# Side-chain replacements in a nanobody against a cyanobacterial LIC12192 family protein

The nanobody covered a helix and the loop after it, near the C-terminal end of the target sequence. The helix offered acidic side chains at one end and nonpolar ones at the other, while the loop carried an arginine. The target was the sporadic carbohydrate cluster protein, LIC12192 family, from Cyanophyceae, possibly represented by a single domain.

Target sequence: MKVQKGWRGYIFSREIGGDFIPQRVQNIVIRNYAQTKGMLFLLSATEYYMDNCYMMLNALLEDLDSIAGIIFYSIKLLPPDAIHRKKIYTELLSKGCGLQFALEELAIFQENDIELIEDIIACKLLARDVTNTLSGTIAG

Starting nanobody: QLQLVESGGGLVQAGGSLRLSCTASGSIGNAGWFRQGPGKEREFVAVIIKRSGGIYYVDSVKGRFTISRDNAKNTLYLQMNSLKSEDTAVYYCAAQDPDDLEISYWGKGTRVTVSS

This is the structural model for those sequences.
């Protein structure tokens, strides 16, 4: 009998930041992150291939009482729309759940953690025109 | 359409200082400085986040450069101290639209030359 709630992974079947990252690789990164942190890892949810689809993420958010939180492969899997991201953060935090990002090794457990994540997202958007001529230099 | 105009570039001896200014024609969101050295690709230098006030620098300029902004004047600054020859570049100001982060604006650049 397990008394500790586990963490669900969240991965994409579609491109991440313009690159294809195999699902197996995403899961290896999440599993290693969870193992290093001593977390109970549950199975991942894989998002549908369609652009701007978050049906599987929404399914995870509907069942937060049964888990400790969600481990995203990367910050890049977050929706591009800031209002959508705020809704996700609010739902997780209202249930006492965390949100972690395996690739960046960052986490949201409380309201103050959101600021850093949003700063990173804003920096990557500002640097995007530079990335059209230069590789990403801020968070990547 | 927002316009960004840089100023303050010039010729300076190694170890010297320069202050760059970037004046926007209207309100700006997140904003930063980028540079392109001779024969190099354009690189990130510094950024300041409007909402949080967070400030980020490339490692090579930490402790020597300071970014700041004056929202009342729609102006972004870069104070450059202890300049090195490797800081020689065209410096570009960039800013995001305050209402649409997908839209970015760029200045035409100001040249900084650091001589030994």
């Amino acid at each position: 009998m397990k008394v500790q709630k586990g963490w669900r992974g969240y991965i994409f079947s579609r491109e991440i930041g313009g690159d294809f990252i195999p699902q197996r690789v995403q899961n290896i990164v999440i599993r290693n992150y969870a193992q290093t942190k001593g977390m109970l890892f549950l199975l991942s949810a894989t998002e549908y291939y369609m652009d701007n689809c978050y049906m599987m993420l929404n399914a995870l958010l509907e069942d937060l009482d049964s888990i400790a939180g969600i481990i995203f492969y990367s910050i890049k899997l977050l929706p591009p729309d800031a209002i959508h991201r705020k809704k996700i953060y609010t739902e997780l935090l209202s249930k006492g759940c965390g949100l972690q990002f395996a690739l960046e090794e960052l986490a949201i457990f409380q309201e103050n953690d959101i600021e850093l994540i949003e700063d990173i997202i804003a920096c990557k958007l500002l640097a995007r025109d530079v990335t059209n001529t230069l590789s990403g230099t801020i968070a990547g | 359409q927002l316009q960004l105009v840089e100023s303050g570039g010039g010729l300076v001896q190694a170890g010297g200082s320069l202050r760059l200014s970037c004046t926007a024609s209207g309100s700006i969101g997140n904003a930063g400085w980028f540079r392109q050295g001779p024969g190099k690709e354009r690189e990130f230098v510094a950024v300041i986040i409007k909402r949080s006030g967070g400030i980020y620098y490339v490692d090579s300029v930490k402790g020597r450069f300071t970014i700041s902004r004056d929202n009342a004047k729609n102006t972004l600054y870069l104070q450059m101290n202890s300049l090195k020859s490797e800081d020689t570049a065209v410096y570009y100001c960039a800013a995001q639209d305050p209402d649409d982060l997908e839209i970015s604006y760029w200045g035409k650049g100001t040249r900084v030359t650091v001589s030994s």

All structures and binding effects described here were computed, and none should be taken as an experimental result.

In the starting model, binder I49, R51, S52 and Y56 gathered around the acidic patch of target E115, E118 and D119. Binder F34, V47 and Q96 rested against target L126, and binder E102 formed a salt bridge with target R128.

## Trial 1: G to N at position 54

Replacing G with N at binder position 54 scored above the starting design. Glycine had only grazed target D119, whereas asparagine hydrogen-bonded to both target E115 and D119. An amide can donate hydrogen bonds to carboxylates, which probably explained the gain. Binder F44 also met target L134 and binder Q96 bonded to the target A122 backbone, while binder Y56 left target C123. This design became the incumbent, the best so far.

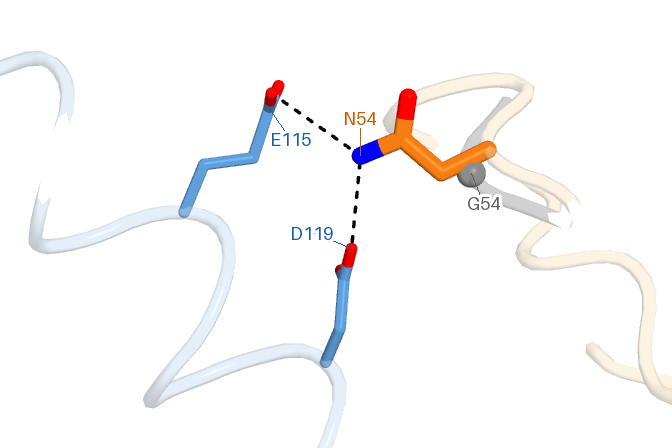
G to N at position 54 beside target E115 and D119, with the old side chain gray, the new one orange and target residues blue. Here and below, any dashes link polar atoms that lie close in one sampled model; some don't hold up in repeat predictions, and the text doesn't count them.

## Trial 2: Q to I at position 96

Q to I at position 96 came out behind in the prediction. Glutamine had lain against target L126 and hydrogen-bonded to the backbone of target A122. The variant could not be placed reliably, but isoleucine's inability to make that side-chain bond was a plausible cause. Q96 stayed.

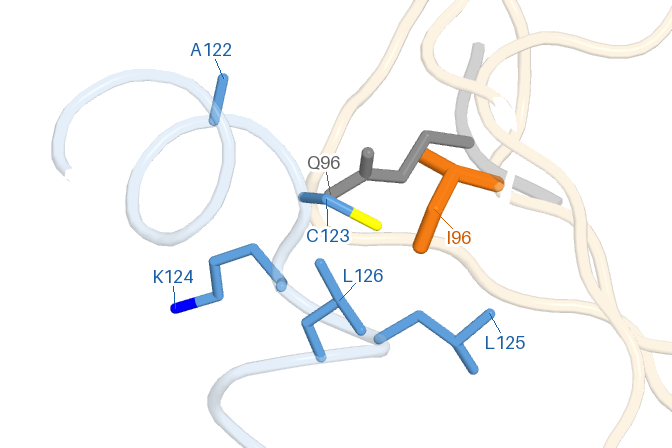
Q to I at position 96, with target A122 through L126.

## Trial 3: N to R at position 54

N to R at position 54 was inferior by the score. Asparagine had bonded to target E115 and D119, and with arginine no dependable pose emerged. Although a positive charge would seem to suit this patch, the long side chain may have fitted poorly where a compact amide sufficed. N54 was kept.

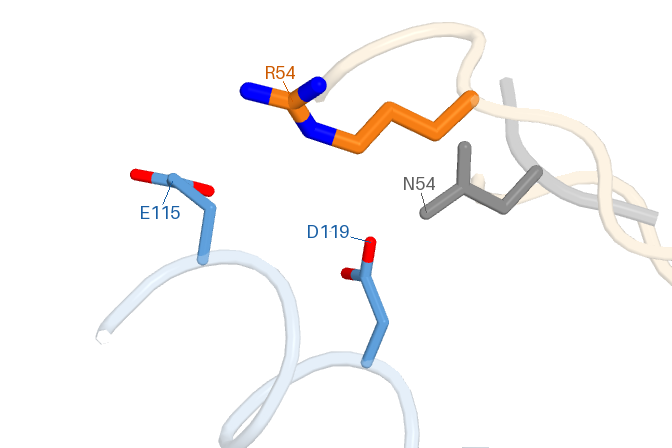
N to R at position 54, near target E115 and D119.

## Trial 4: D to S at position 99, E to Y at position 102

D to S at position 99 with E to Y at position 102 was expected to enhance affinity. Position 99 had no stable target contact in either form. Position 102 traded its salt bridge and backbone hydrogen bond with target R128 for packing against target P80 and L125, plus a hydrogen bond to the P80 backbone.

The binder shifted, bringing its V47 and S104 onto target L126 while its R42, F44 and Y56 lost contacts with target V130, L134 and I138, respectively. Neither replacement could be credited alone, and both were carried forward.

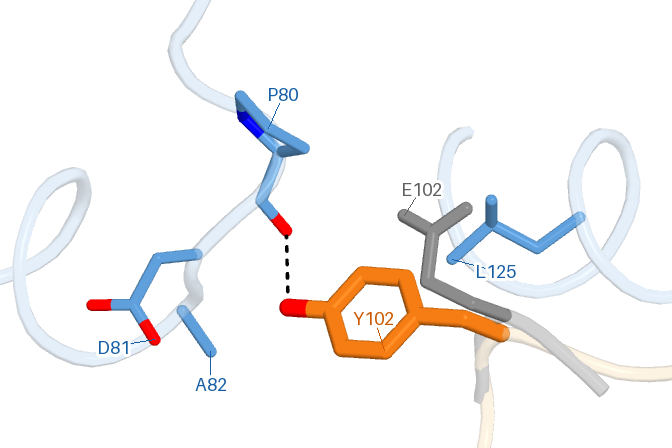
E to Y at position 102 near target P80, D81, A82 and L125, with the old binder superimposed on the new pose.

## Trial 5: A to S at position 31, D to R at position 97

A to S at position 31 with D to R at position 97 scored far below the incumbent. A31 had only brushed target L126, and D97 had held no steady contact. The variant's placement was uncertain, and those sparse contacts did not explain the drop. Both replacements were discarded.

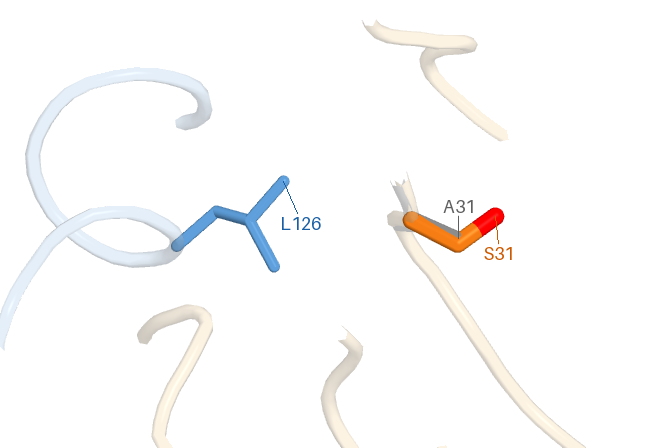
A to S at position 31 near target L126, with the variant superimposed on the earlier pose.

## Trial 6: P to E at position 98, Y to E at position 102

P to E at position 98 with Y to E at position 102 scored about level with the incumbent. Position 98 still had no lasting partner. Position 102 exchanged target P80 and L125 for a backbone hydrogen bond with target R128, perhaps an even trade. The pose shifted and binder V47 left target L126. The incumbent stood.

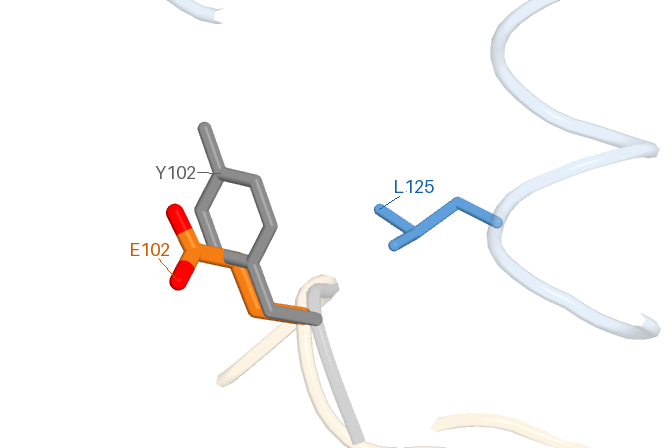
Y to E at position 102 near target L125, with the old binder overlaid on the new pose.

## Trial 7: S to Y at position 52, A to S at position 94, A to W at position 95

S to Y at position 52, A to S at position 94 and A to W at position 95 together came out far behind in the prediction. S52 had touched target E115 and hydrogen-bonded to target D119. A94 had sat against target L126, with A95 just reaching it. No trustworthy pose resulted. Two added aromatic side chains may have crowded the interface or the binder's own fold, but the cause was not isolated. None was kept.

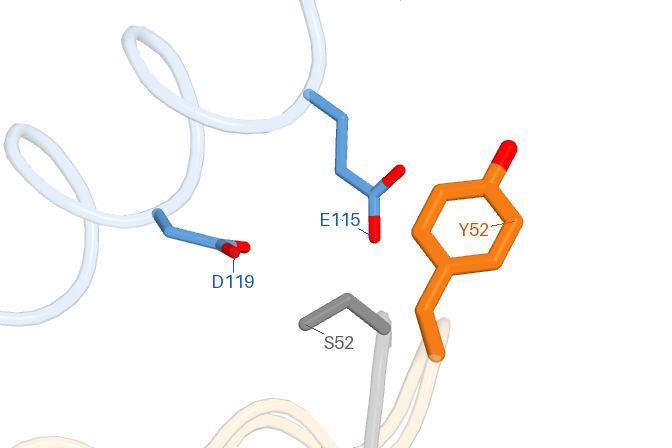
S to Y at position 52, beside target E115 and D119.

## Trial 8: L to E at position 101

L to E at position 101 left the score essentially unchanged. Both side chains only skimmed target L125, suggesting a peripheral position tolerant of either a nonpolar or an acidic group. The incumbent retained L101.

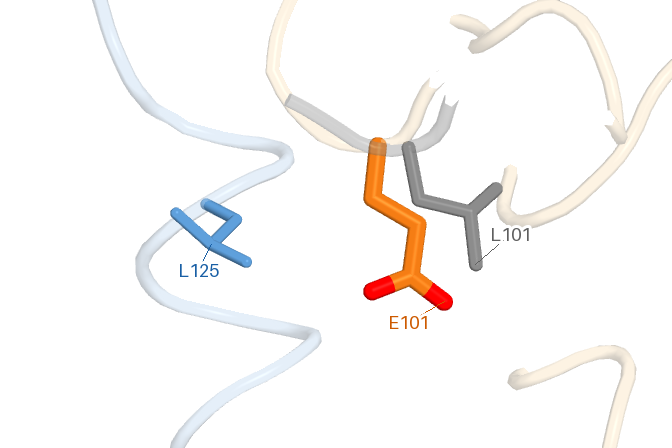
L to E at position 101, near target L125.

## Trial 9: I to V at position 49

I to V at position 49 was expected to reduce affinity greatly. Isoleucine had packed against target D119, and the valine variant had no reliable placement. Valine is just one carbon smaller, so the result suggested that reach mattered here and nonpolar character alone was insufficient. I49 remained.

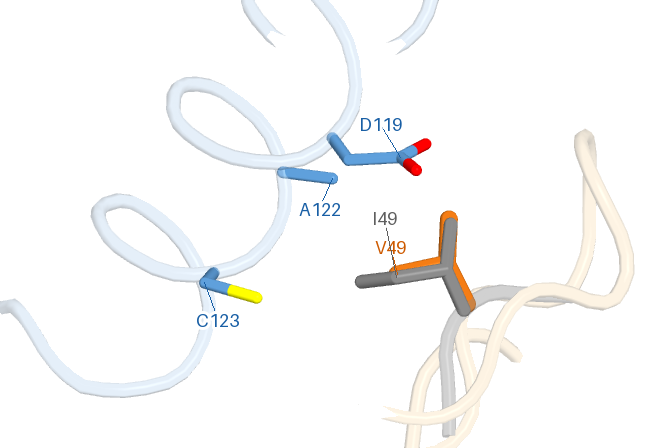
I to V at position 49, with target D119, A122 and C123.

## Trial 10: A to S at position 31, I to N at position 103

A to S at position 31 with I to N at position 103 was superior by the score. Position 31 still only brushed target L126, and position 103 had no steady contact before or after. The benefit may have been indirect: the pose shifted, binder F34 met target V130, and binder F44 gained packing and a backbone hydrogen bond with target N132. Both replacements entered the incumbent. Serine's acceptance here suggested that trial 5 had suffered from R97 or from that pairing.

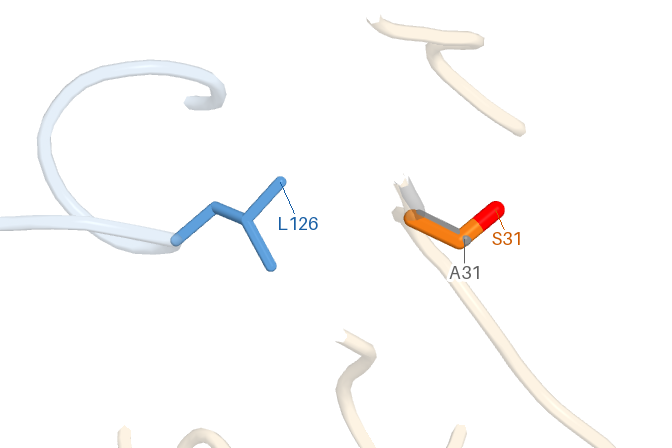
A to S at position 31 beside target L126, with the old binder superimposed on the new pose.

## Trial 11: N to G at position 54, Y to E at position 102, N to Y at position 103

N to G at position 54, Y to E at position 102 and N to Y at position 103 together scored far below the incumbent. They removed the amide that had bonded to target E115 and D119 and touched target I138, along with the tyrosine that had engaged target P80 and L125. N103 had lacked a stable partner. The new pose was too uncertain to interpret, and the set was dropped.

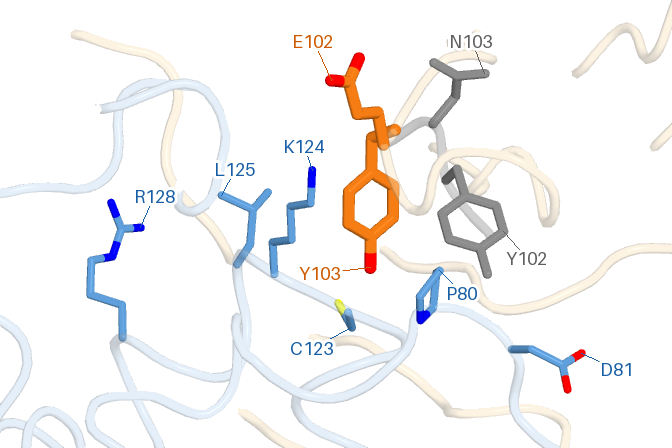
Y to E at position 102 and N to Y at position 103, with target residues including P80, L125 and R128.

## Trial 12: N to G at position 54, Y to E at position 102

N to G at position 54 with Y to E at position 102 was far inferior by the score. The hydrogen bonds to target E115, D119 and P80 made by these positions vanished, leaving G54 just within reach of target D119 and E102 of target R128. Binder F44 and Y56 also lost packing against target N132 and G136, respectively. A large drop therefore did not require tyrosine at position 103. Neither replacement was kept.

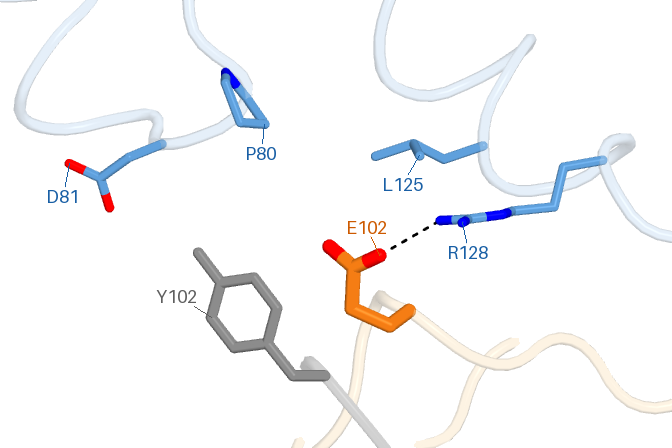
Y to E at position 102, among target P80, D81, L125 and R128.

## Trial 13: Y to D at position 102

Y to D at position 102 came out roughly even in the prediction. Tyrosine's contacts with target P80 and L125 gave way to a salt bridge and backbone hydrogen bond with target R128, and binder contacts with target N132 and G136 were lost. Charge pairing apparently offset the losses. The incumbent was unchanged.

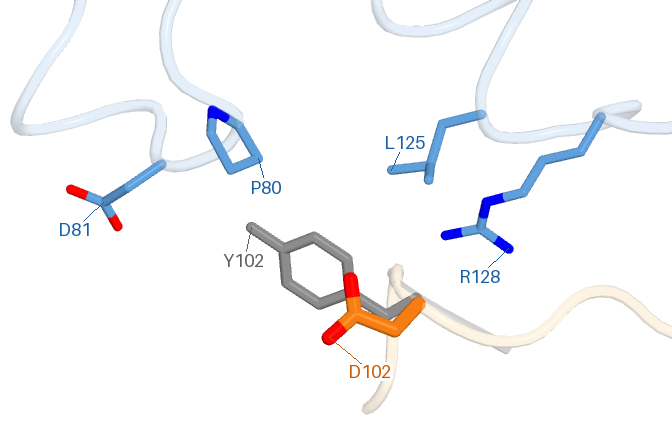
Y to D at position 102, among target P80, D81, L125 and R128.

## Trial 14: P to E at position 98, L to E at position 101, Y to E at position 102

P to E at position 98, L to E at position 101 and Y to E at position 102 together came out ahead in the prediction. E98, like proline, made no steady contact. E101 skimmed target R128 as well as L125, and E102 exchanged target P80 and L125 for a backbone hydrogen bond with target R128. Contacts with target N132 and G136 were lost.

Added negative charge near the arginine may have helped, although the contacts did not clearly explain the gain. The same replacements had been neutral in trials 6 and 8, split up and on an earlier incumbent. All three were carried forward.

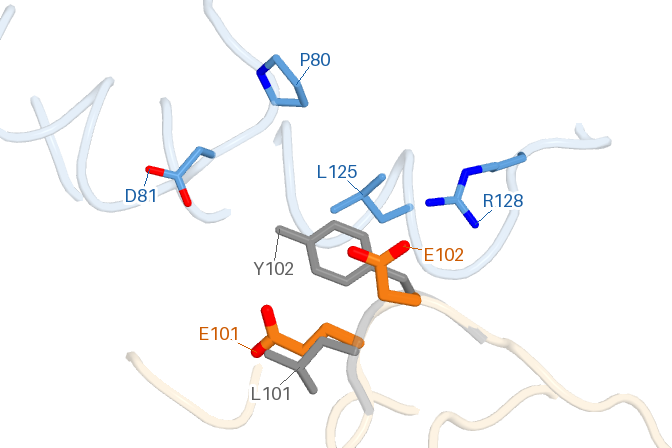
Y to E at position 102 and L to E at position 101, with target P80, D81, L125 and R128.

## Trial 15: N to G at position 54, D to P at position 97

N to G at position 54 with D to P at position 97 scored below the incumbent. Glycine again forfeited the hydrogen bonds to target E115 and D119, while position 97 remained without a stable partner. Binder D59 gained a bond to target S135, but binder E41 lost its bond to target T131, and binder A94 and S104 left target L126. The missing amide was a likely contributor, though proline's effect was not separated. Both were rejected.

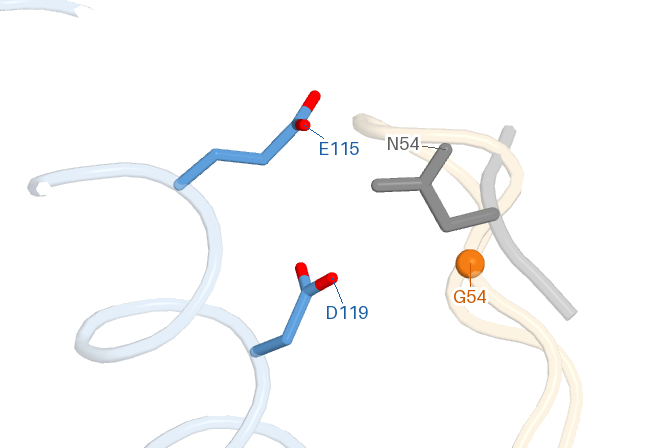
N to G at position 54, beside target E115 and D119.

## Trial 16: S to Y at position 52, A to M at position 95

S to Y at position 52 with A to M at position 95 was expected to reduce affinity. Tyrosine still lay against target E115 but lacked serine's hydrogen bond to target D119. Methionine, like alanine, hardly reached target L126. The lost bond or the added bulk could have been responsible, and neither replacement was adopted.

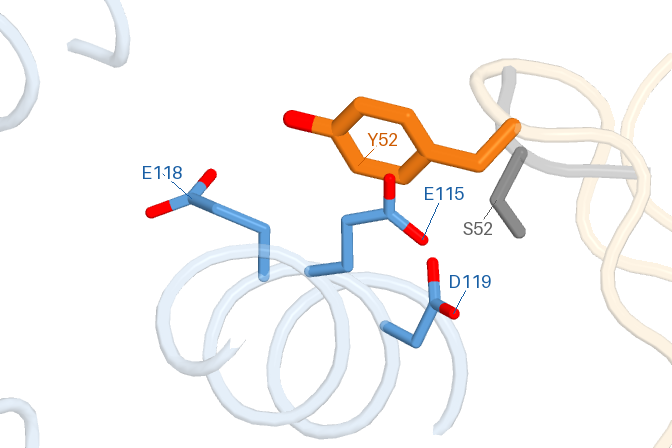
S to Y at position 52, with target E115, E118 and D119.

## The resulting design

The best design came from trial 14 and scored far above the start, with a moderately confident predicted interface. Its new residues were S31, N54, E98, S99, E101 and N103, while position 102 had returned to E.

Final nanobody: QLQLVESGGGLVQAGGSLRLSCTASGSIGNSGWFRQGPGKEREFVAVIIKRSGNIYYVDSVKGRFTISRDNAKNTLYLQMNSLKSEDTAVYYCAAQDESDEENSYWGKGTRVTVSS

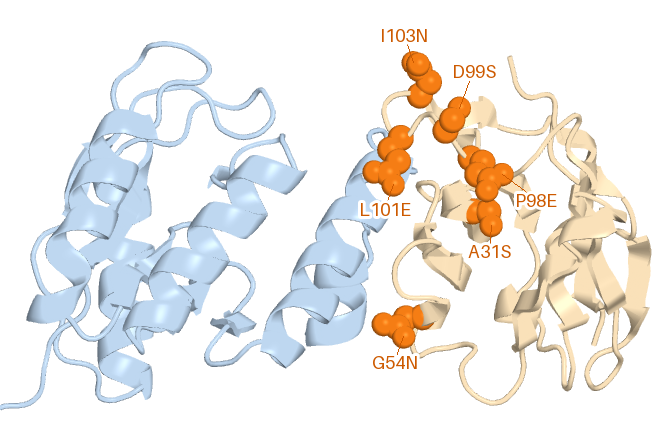
The whole final complex, with the target pale blue, the binder pale orange and side chains that differ from the start as orange spheres.

## What the predictions favored

At target E115 and D119, the predictions favored compact hydrogen-bond donors, binder S52 and N54, supported by Y56 and by isoleucine at position 49. The largely nonpolar surface of target C123, L126, A127, V130 and L134 was covered by aromatic binder residues F34, F44 and W106, with binder A94, Q96 and S104 also surrounding target L126. Near target R128, an acidic binder loop was favored in combination, although position 102 accommodated E, D or Y.

The predictions argued against glycine or arginine at binder position 54, valine at 49 and isoleucine at 96. Bulky residues at 52 and 95, and arginine or proline at 97, also appeared worth avoiding, though they were tested only alongside other replacements.